# A minibinder against a Ruegeria MarR family regulator

The target is a MarR family winged helix-turn-helix transcriptional regulator from Ruegeria.

Target sequence: MTPTKEETDLWIALNLSHRRVHREMEHALASAGLPPLKWYDVLWAIEMAGAGGVRASKLKDWLLFEQSSLSRVLRSLIERGLVSESVCDVDKRAKTLKVTTEGAELRLKMWRIYGEQIHLHMKKVTDIESSGALLHALRSLLTQDEPIIRGSEK

Starting binder sequence: RRFLGGGSSFMLARLSTREGLKEFLEMKKEHYLEDLTPESKKAAKAEYDKLADELVKEAKGLNFDELQAAMADFVRKVDALVERAKRAEQ

The predicted pose of the binder on its target:
């Protein structure tokens, strides 16, 4: 079966628009001296673990990151004092992660730019009368067999 | 696609729907309550479920700034719940 021209055009437009917007978000963060967007998600997930913190193995399940990518980001966050790491008294190999005050402040600073970029790029899409139908169609790609985002709204 | 290899928007995607938020809060329940005794967990689960249901209802119609604030408030309430339960065990 060969995809139709419309199917291939949609696939290409989706990929190129995402890559362009993502690249511009990364550039906006970098221009402000802020780290890559991957750090935002990791910081926020640890922050949402509460006062007790979270083990790295649980964090992987929550974020569904590739293991090697998560480990690299965590190492960078710990090195920069944005995430603290402590050893469990019962299991010395177990390490609990908590966001530091500096890490939480950095995440909020990143959100101001990240949120502005979402608005900047998505407003032109939401100004189009059919954007609700587009949103629905894009959400249909997230149903079935998707591990974490299984409950796309109907 | 299913996992955000680029990583940058996964938390936003996960929390952008009612079902995604409910699944996230259910997954986190065991994490938050794991240090409590079985007796304490029973009452704590009921209170957690009430807080989670309230958050899910509140989240409808929130923009993302408001959602982040609501999530932070939820975490503070759950931390307080767990702390009260731990003190009652002593």

All structures and binding effects described here are computed predictions, not experimental measurements.

## The N-terminal loop and helix 1

Round 1. Swapping in Arg2→His is predicted to leave an about equally good binder. In the binder's N-terminal loop, Arg2 rests against target Pro147, whereas histidine only grazes target Arg19. The Pro147 contact therefore seems to contribute little. The mutation is not kept.

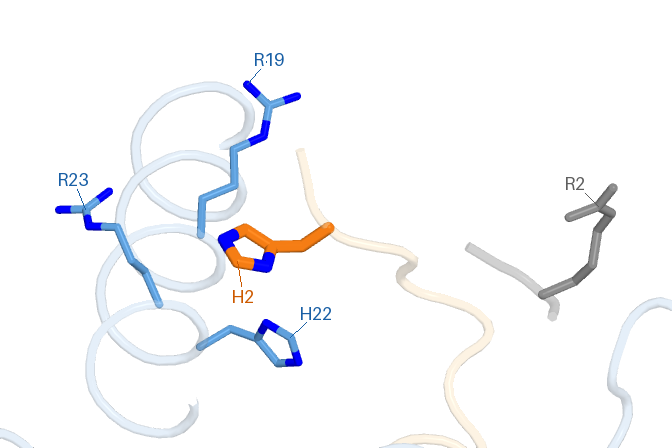
Arg2→His near target Arg19, His22 and Arg23, with the old side chain gray, the new one orange and target residues blue. Only one of the repeated predictions is pictured each time, with dashes for its possible hydrogen bonds; the description keeps to bonds found in a majority of the models.

Round 2. Basically, Leu15→Arg pushes predicted binding downward. Both side chains pack against target Trp44 from helix 1, but the binder shifts, picking up contacts with target Asp41 and Arg139. A charged group probably suits this aromatic surface less well than a compact hydrophobic one, and Leu15 stays.

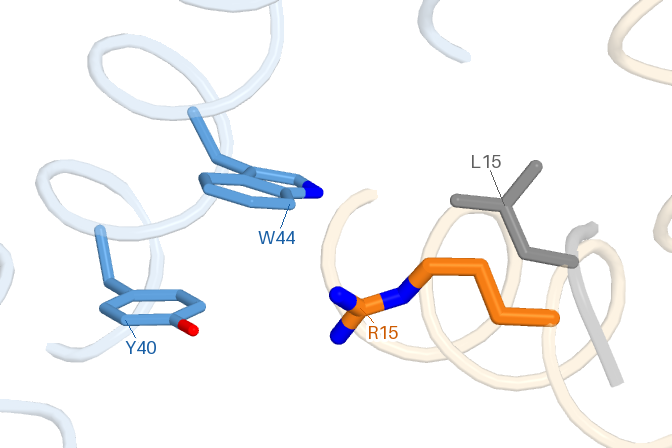
Leu15→Arg beside target Tyr40 and Trp44.

## Helices 2 and 4, and the tip of the loop

Round 3. When introduced together, Met27→Leu and Asp79→His severely impair modelled binding. Met27 in helix 2 lies against target Trp62, while Asp79 in helix 4 touches target Gly50 and Ala51 and hydrogen-bonds to the latter's backbone. The variant cannot be placed reliably on the target, so neither mutation can be singled out. Both are dropped.

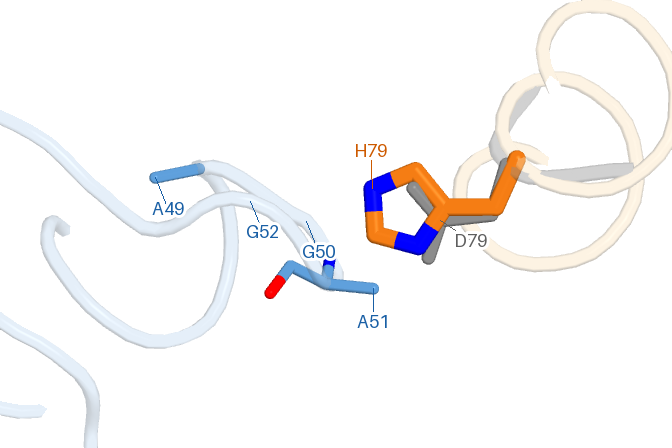
Asp79→His, overlaid on the earlier pose, with target Ala49, Gly50, Ala51 and Gly52.

Round 4. The expected effect of Gln68→Thr on affinity is strongly detrimental. From helix 4, Gln68 hydrogen-bonds to target Tyr40 and Arg107 and packs against target Trp44 and Trp111. Threonine merely brushes Trp44, and the binder moves. It is probably too short to reach the polar partners, and is rejected.

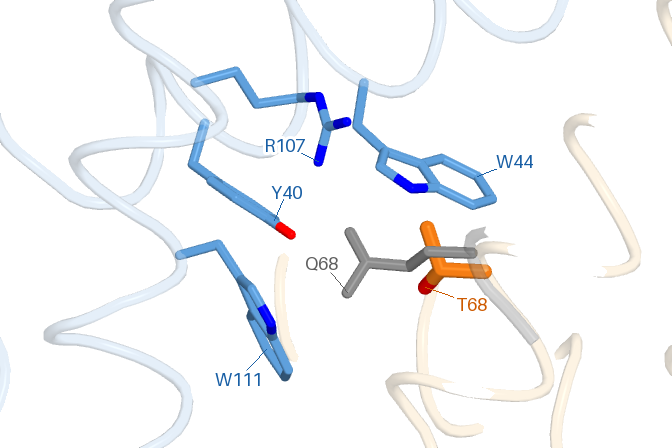
Gln68→Thr among target Tyr40, Trp44, Arg107 and Trp111.

Round 5. Swapping in Arg1→Trp leaves predicted binding about the same. The binder's first residue has no stable partner as arginine, but settles against target Leu64 as tryptophan. An extra contact at a presumably mobile chain end may be worth little, and this one is not carried forward.

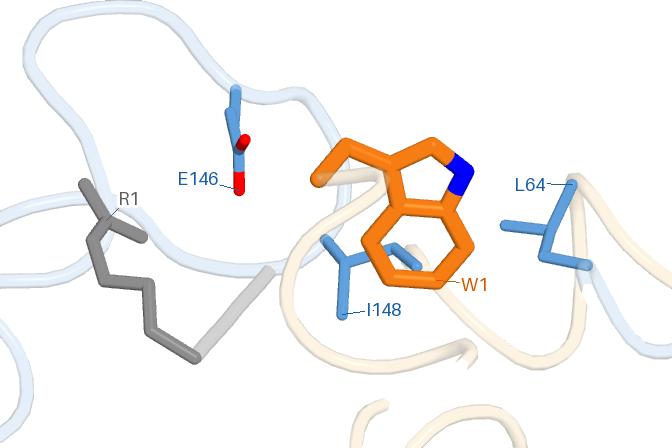
Arg1→Trp with target Leu64, Glu146 and Ile148.

Round 6. Gln68→Leu pushes computed binding sharply downward, and no dependable complex emerges. Leucine is close to glutamine in size, but its side chain cannot hydrogen-bond to target Tyr40 or Arg107. Taken with threonine, this suggests that the position needs both reach and polarity. The starting binder remains the best design so far.

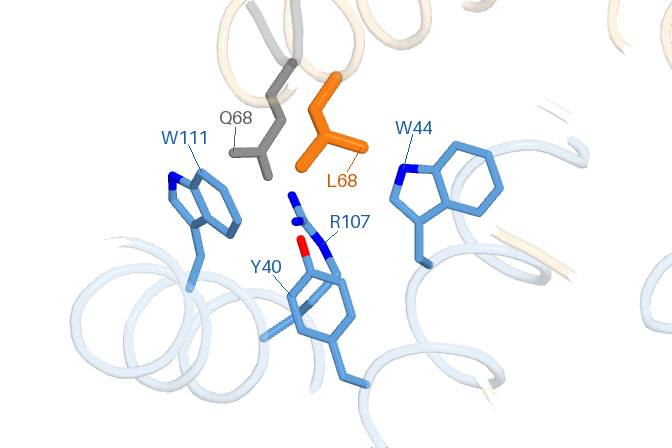
Gln68→Leu among target Tyr40, Trp44, Arg107 and Trp111.

## Around the start of helix 1

Round 7. Introduced together, Arg2→Phe and Leu12→Phe have essentially no effect on predicted binding. Position 2 lets go of target Pro147. In helix 1, Phe12 keeps leucine's contacts with target Trp111 and Tyr114 and adds target Tyr40 and Trp44 as the binder shifts. The larger ring appears to fit this aromatic patch, but the pair brings no net gain and is set aside.

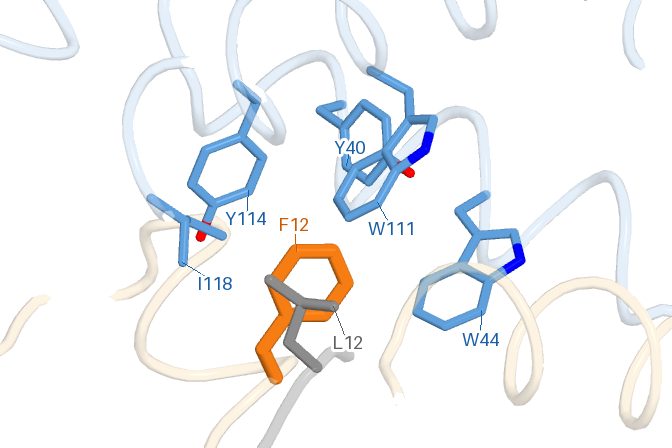
Leu12→Phe with target Tyr40, Trp44, Trp111, Tyr114 and Ile118.

Round 8. The expected effect of Ser8→Pro with Ser9→His on affinity is beneficial. In the loop before helix 1, Pro8 retains serine's contact with target Leu37 and adds target His22. Ser9 offers only a backbone hydrogen bond to target Asp41, whereas His9 packs against target His22 and Tyr114 and hydrogen-bonds to that tyrosine. Proline may stiffen the loop while histidine supplies a polar ring, although their shares cannot be separated. Both enter the best design so far.

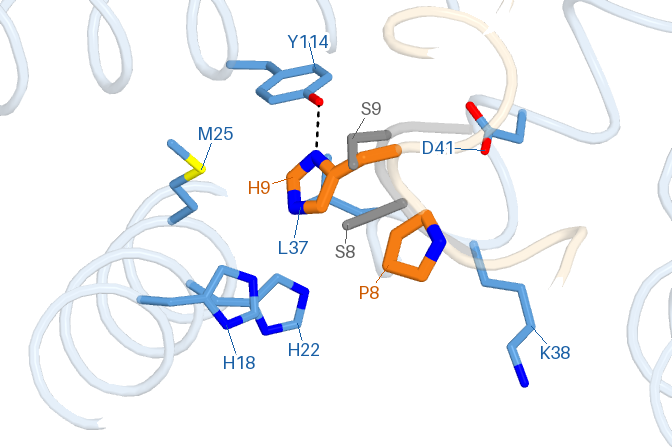
Ser8→Pro and Ser9→His with target His22, Leu37, Asp41 and Tyr114.

Round 9. Swapping in Phe10→Tyr and Gln68→Lys is predicted to give a much weaker binder. Phe10 in helix 1 sits against target Leu63 and Leu64, and Gln68 hydrogen-bonds to target Arg107. With no trustworthy pose, the cause is uncertain: lysine may repel the arginine, or tyrosine's hydroxyl may sit poorly among the leucines. Neither is kept.

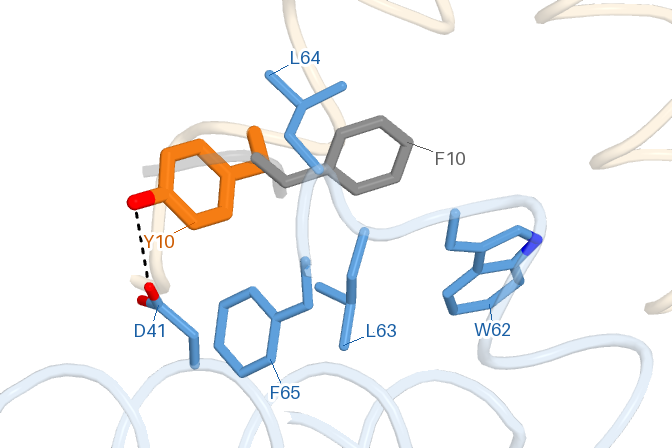
Phe10→Tyr near target Asp41, Trp62, Leu63, Leu64 and Phe65.

Round 10. Basically, Gly6→Ile with Met11→Lys drives modelled binding far downward. Gly6 in the loop forms a backbone-to-backbone hydrogen bond with target Leu63, and Met11 in helix 1 nestles against target Asp41, Trp44 and Ala45. Both replacements only skim the target, and the displaced binder loses hydrogen bonds to target Tyr114 and Asp41. Isoleucine may distort the loop, or lysine's charge may resist burial. The pair is discarded.

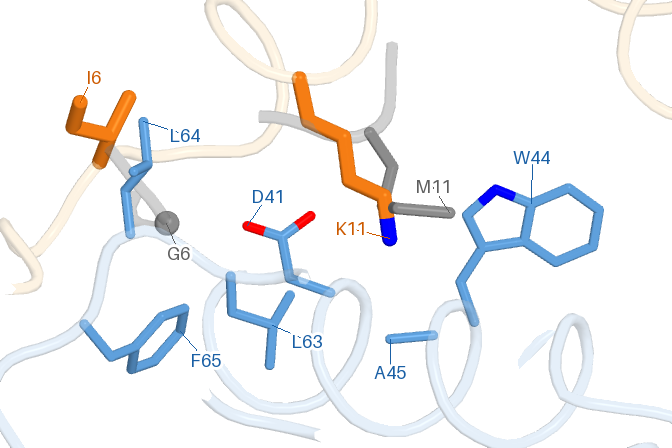
Gly6→Ile and Met11→Lys with target Asp41, Trp44, Ala45, Leu63 and Leu64.

## The binder's helices and the adjoining loop

Round 11. When introduced into this binder, Tyr32→Ile and Val75→Tyr greatly impair predicted binding. Tyr32 in helix 2 hydrogen-bonds to the backbone of target Met48 and touches target Ala49, while Val75 in helix 4 packs against Met48. No reliable arrangement is found for the variant. Isoleucine's lack of a polar group and crowding by the new tyrosine are both plausible causes, and neither mutation is retained.

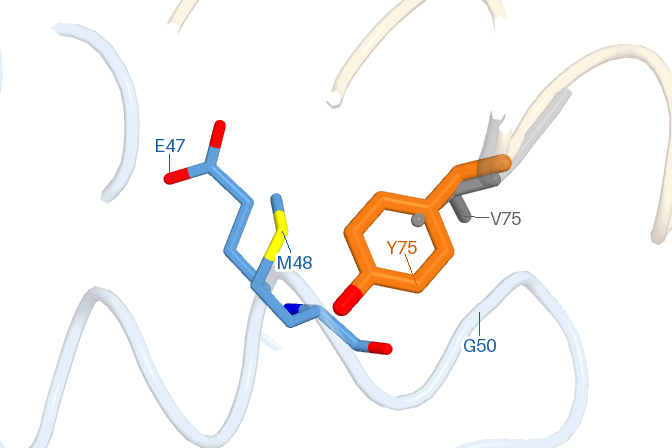
Val75→Tyr, overlaid on the earlier pose, with target Glu47, Met48 and Gly50.

Round 12. The computed effect of Phe10→Asp with Asp65→Val on affinity is detrimental. Asp10 preserves the backbone hydrogen bond to target Asp41 but gives up packing against target Leu63 and Leu64. In helix 4, Val65 trades a hydrogen bond to target Trp111 for nonpolar contact. The binder shifts, and contacts gained elsewhere apparently fail to compensate. Both mutations are dropped.

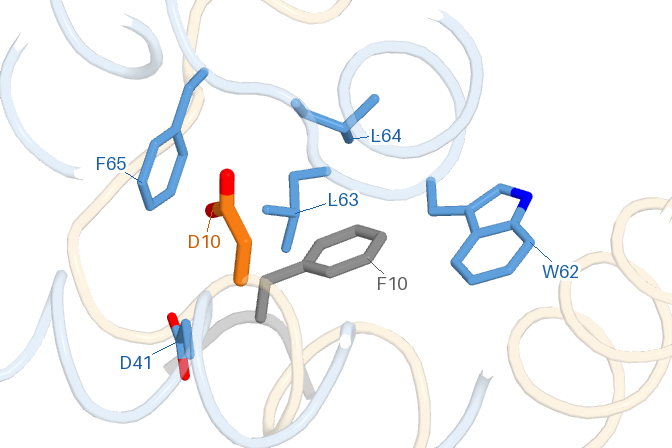
Phe10→Asp near target Asp41, Trp62, Leu63, Leu64 and Phe65.

Round 13. Swapping in Tyr32→His and Phe64→Met is predicted to make a stronger binder. His32 still touches target Ala49 and hydrogen-bonds to its backbone instead of that of target Met48. In helix 4, Met64 keeps phenylalanine's contact with target Trp111 but not Trp44, while binder Leu12 gains packing against both. Flexible methionine may let its neighbors settle, though either mutation could be responsible. Both join the best design so far.

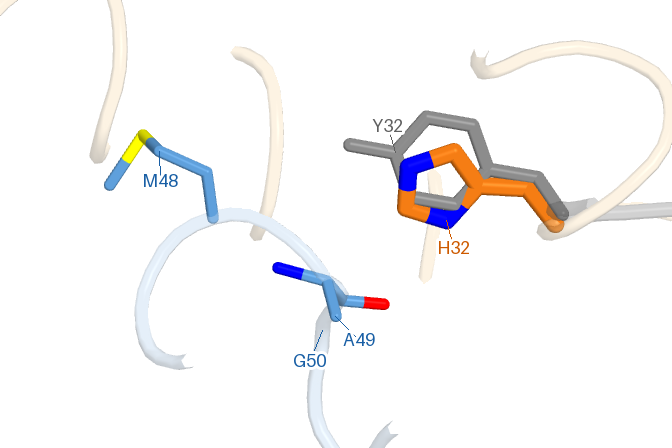
Tyr32→His beside target Met48, Ala49 and Gly50.

Round 14. Leu15→Lys pushes expected binding steeply downward. Lysine abandons target Trp44, forming a backbone hydrogen bond to target Arg139 instead, and the shifted binder loses Phe10's packing against target Leu63 and Leu64. As with arginine, a positive charge seems unwelcome here, so leucine stays.

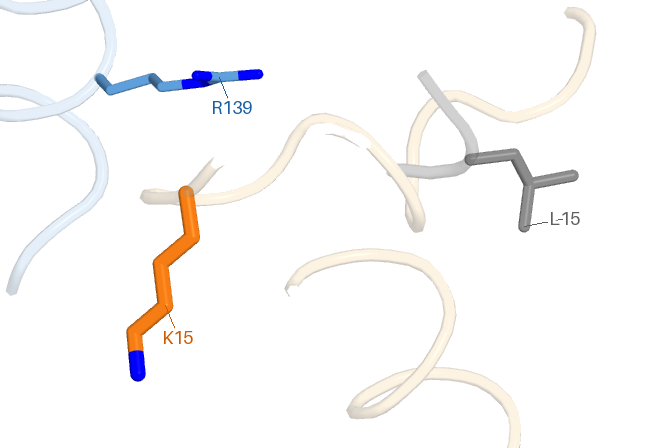
Leu15→Lys with target Arg139.

Round 15. Introduced together, His9→Phe and Leu12→Pro severely impair computed binding. Binder His9 hydrogen-bonds to target His22 and Tyr114, which phenylalanine's ring cannot do; it rests on target His18 instead. Leu12 packs against target Trp44, Trp111 and Tyr114, whereas proline scarcely reaches Trp44 and may also strain helix 1. Either loss could matter, and the pair is rejected.

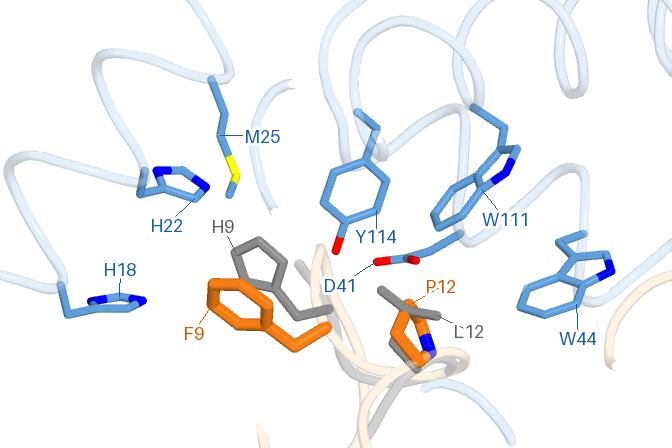
His9→Phe and Leu12→Pro with target His18, His22, Trp44, Trp111 and Tyr114.

Round 16. The predicted effect of Lys28→Leu on affinity is beneficial. In helix 2, Lys28 lies against target Trp62 and hydrogen-bonds to the backbone of target Met48. Leucine gives up that bond but packs against both residues, suggesting that this patch prefers a hydrophobic partner. Elsewhere, binder His32 picks up the Met48 backbone bond and binder Gln68 regains its bond to target Tyr40, while helix 1 loses some packing. The mutation is kept.

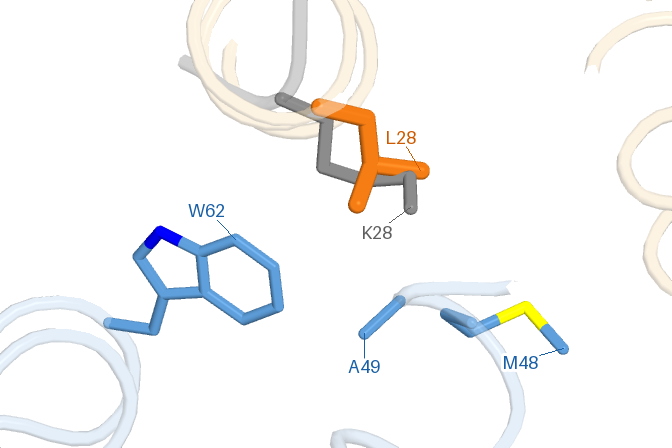
Lys28→Leu with target Met48, Ala49 and Trp62.

## The whole interface

The best design overall carries Ser8→Pro, Ser9→His, Lys28→Leu, Tyr32→His and Phe64→Met, and is predicted to bind far better than the starting binder.

Final binder sequence: RRFLGGGPHFMLARLSTREGLKEFLEMLKEHHLEDLTPESKKAAKAEYDKLADELVKEAKGLNMDELQAAMADFVRKVDALVERAKRAEQ

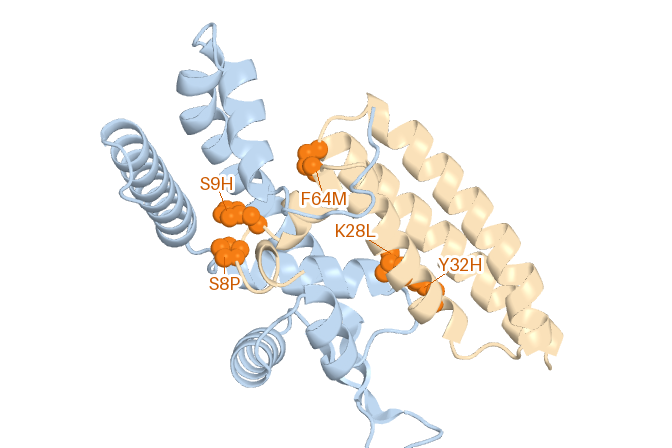
The final complex, with the target pale blue, the binder pale orange and the mutated side chains as orange spheres.

The predictions favor a binder that covers the target's hydrophobic patches with nonpolar side chains. Binder Leu15 and Met11 meet target Trp44, Leu12 and Met64 meet target Trp111, Phe10 meets target Leu63, and Leu28 spans target Met48 and Trp62.

They also favor well-placed polar groups: glutamine at binder position 68 reaching target Tyr40 and Arg107, histidine at 9, following Pro8, facing target His22 and Tyr114, and histidine at 32 bonding to the target backbone around Met48. The evidence is clearest for positions 15, 28 and 68, each changed alone; the other preferences are inferred from paired mutations.

The predictions argue against positive charge at binder position 15 and against a short or nonpolar residue at 68. More tentatively, they disfavor charge at 10 or 11, proline at 12 and added bulk at 6 or 75. The changes tried at positions 1 and 2 offer no predicted gain.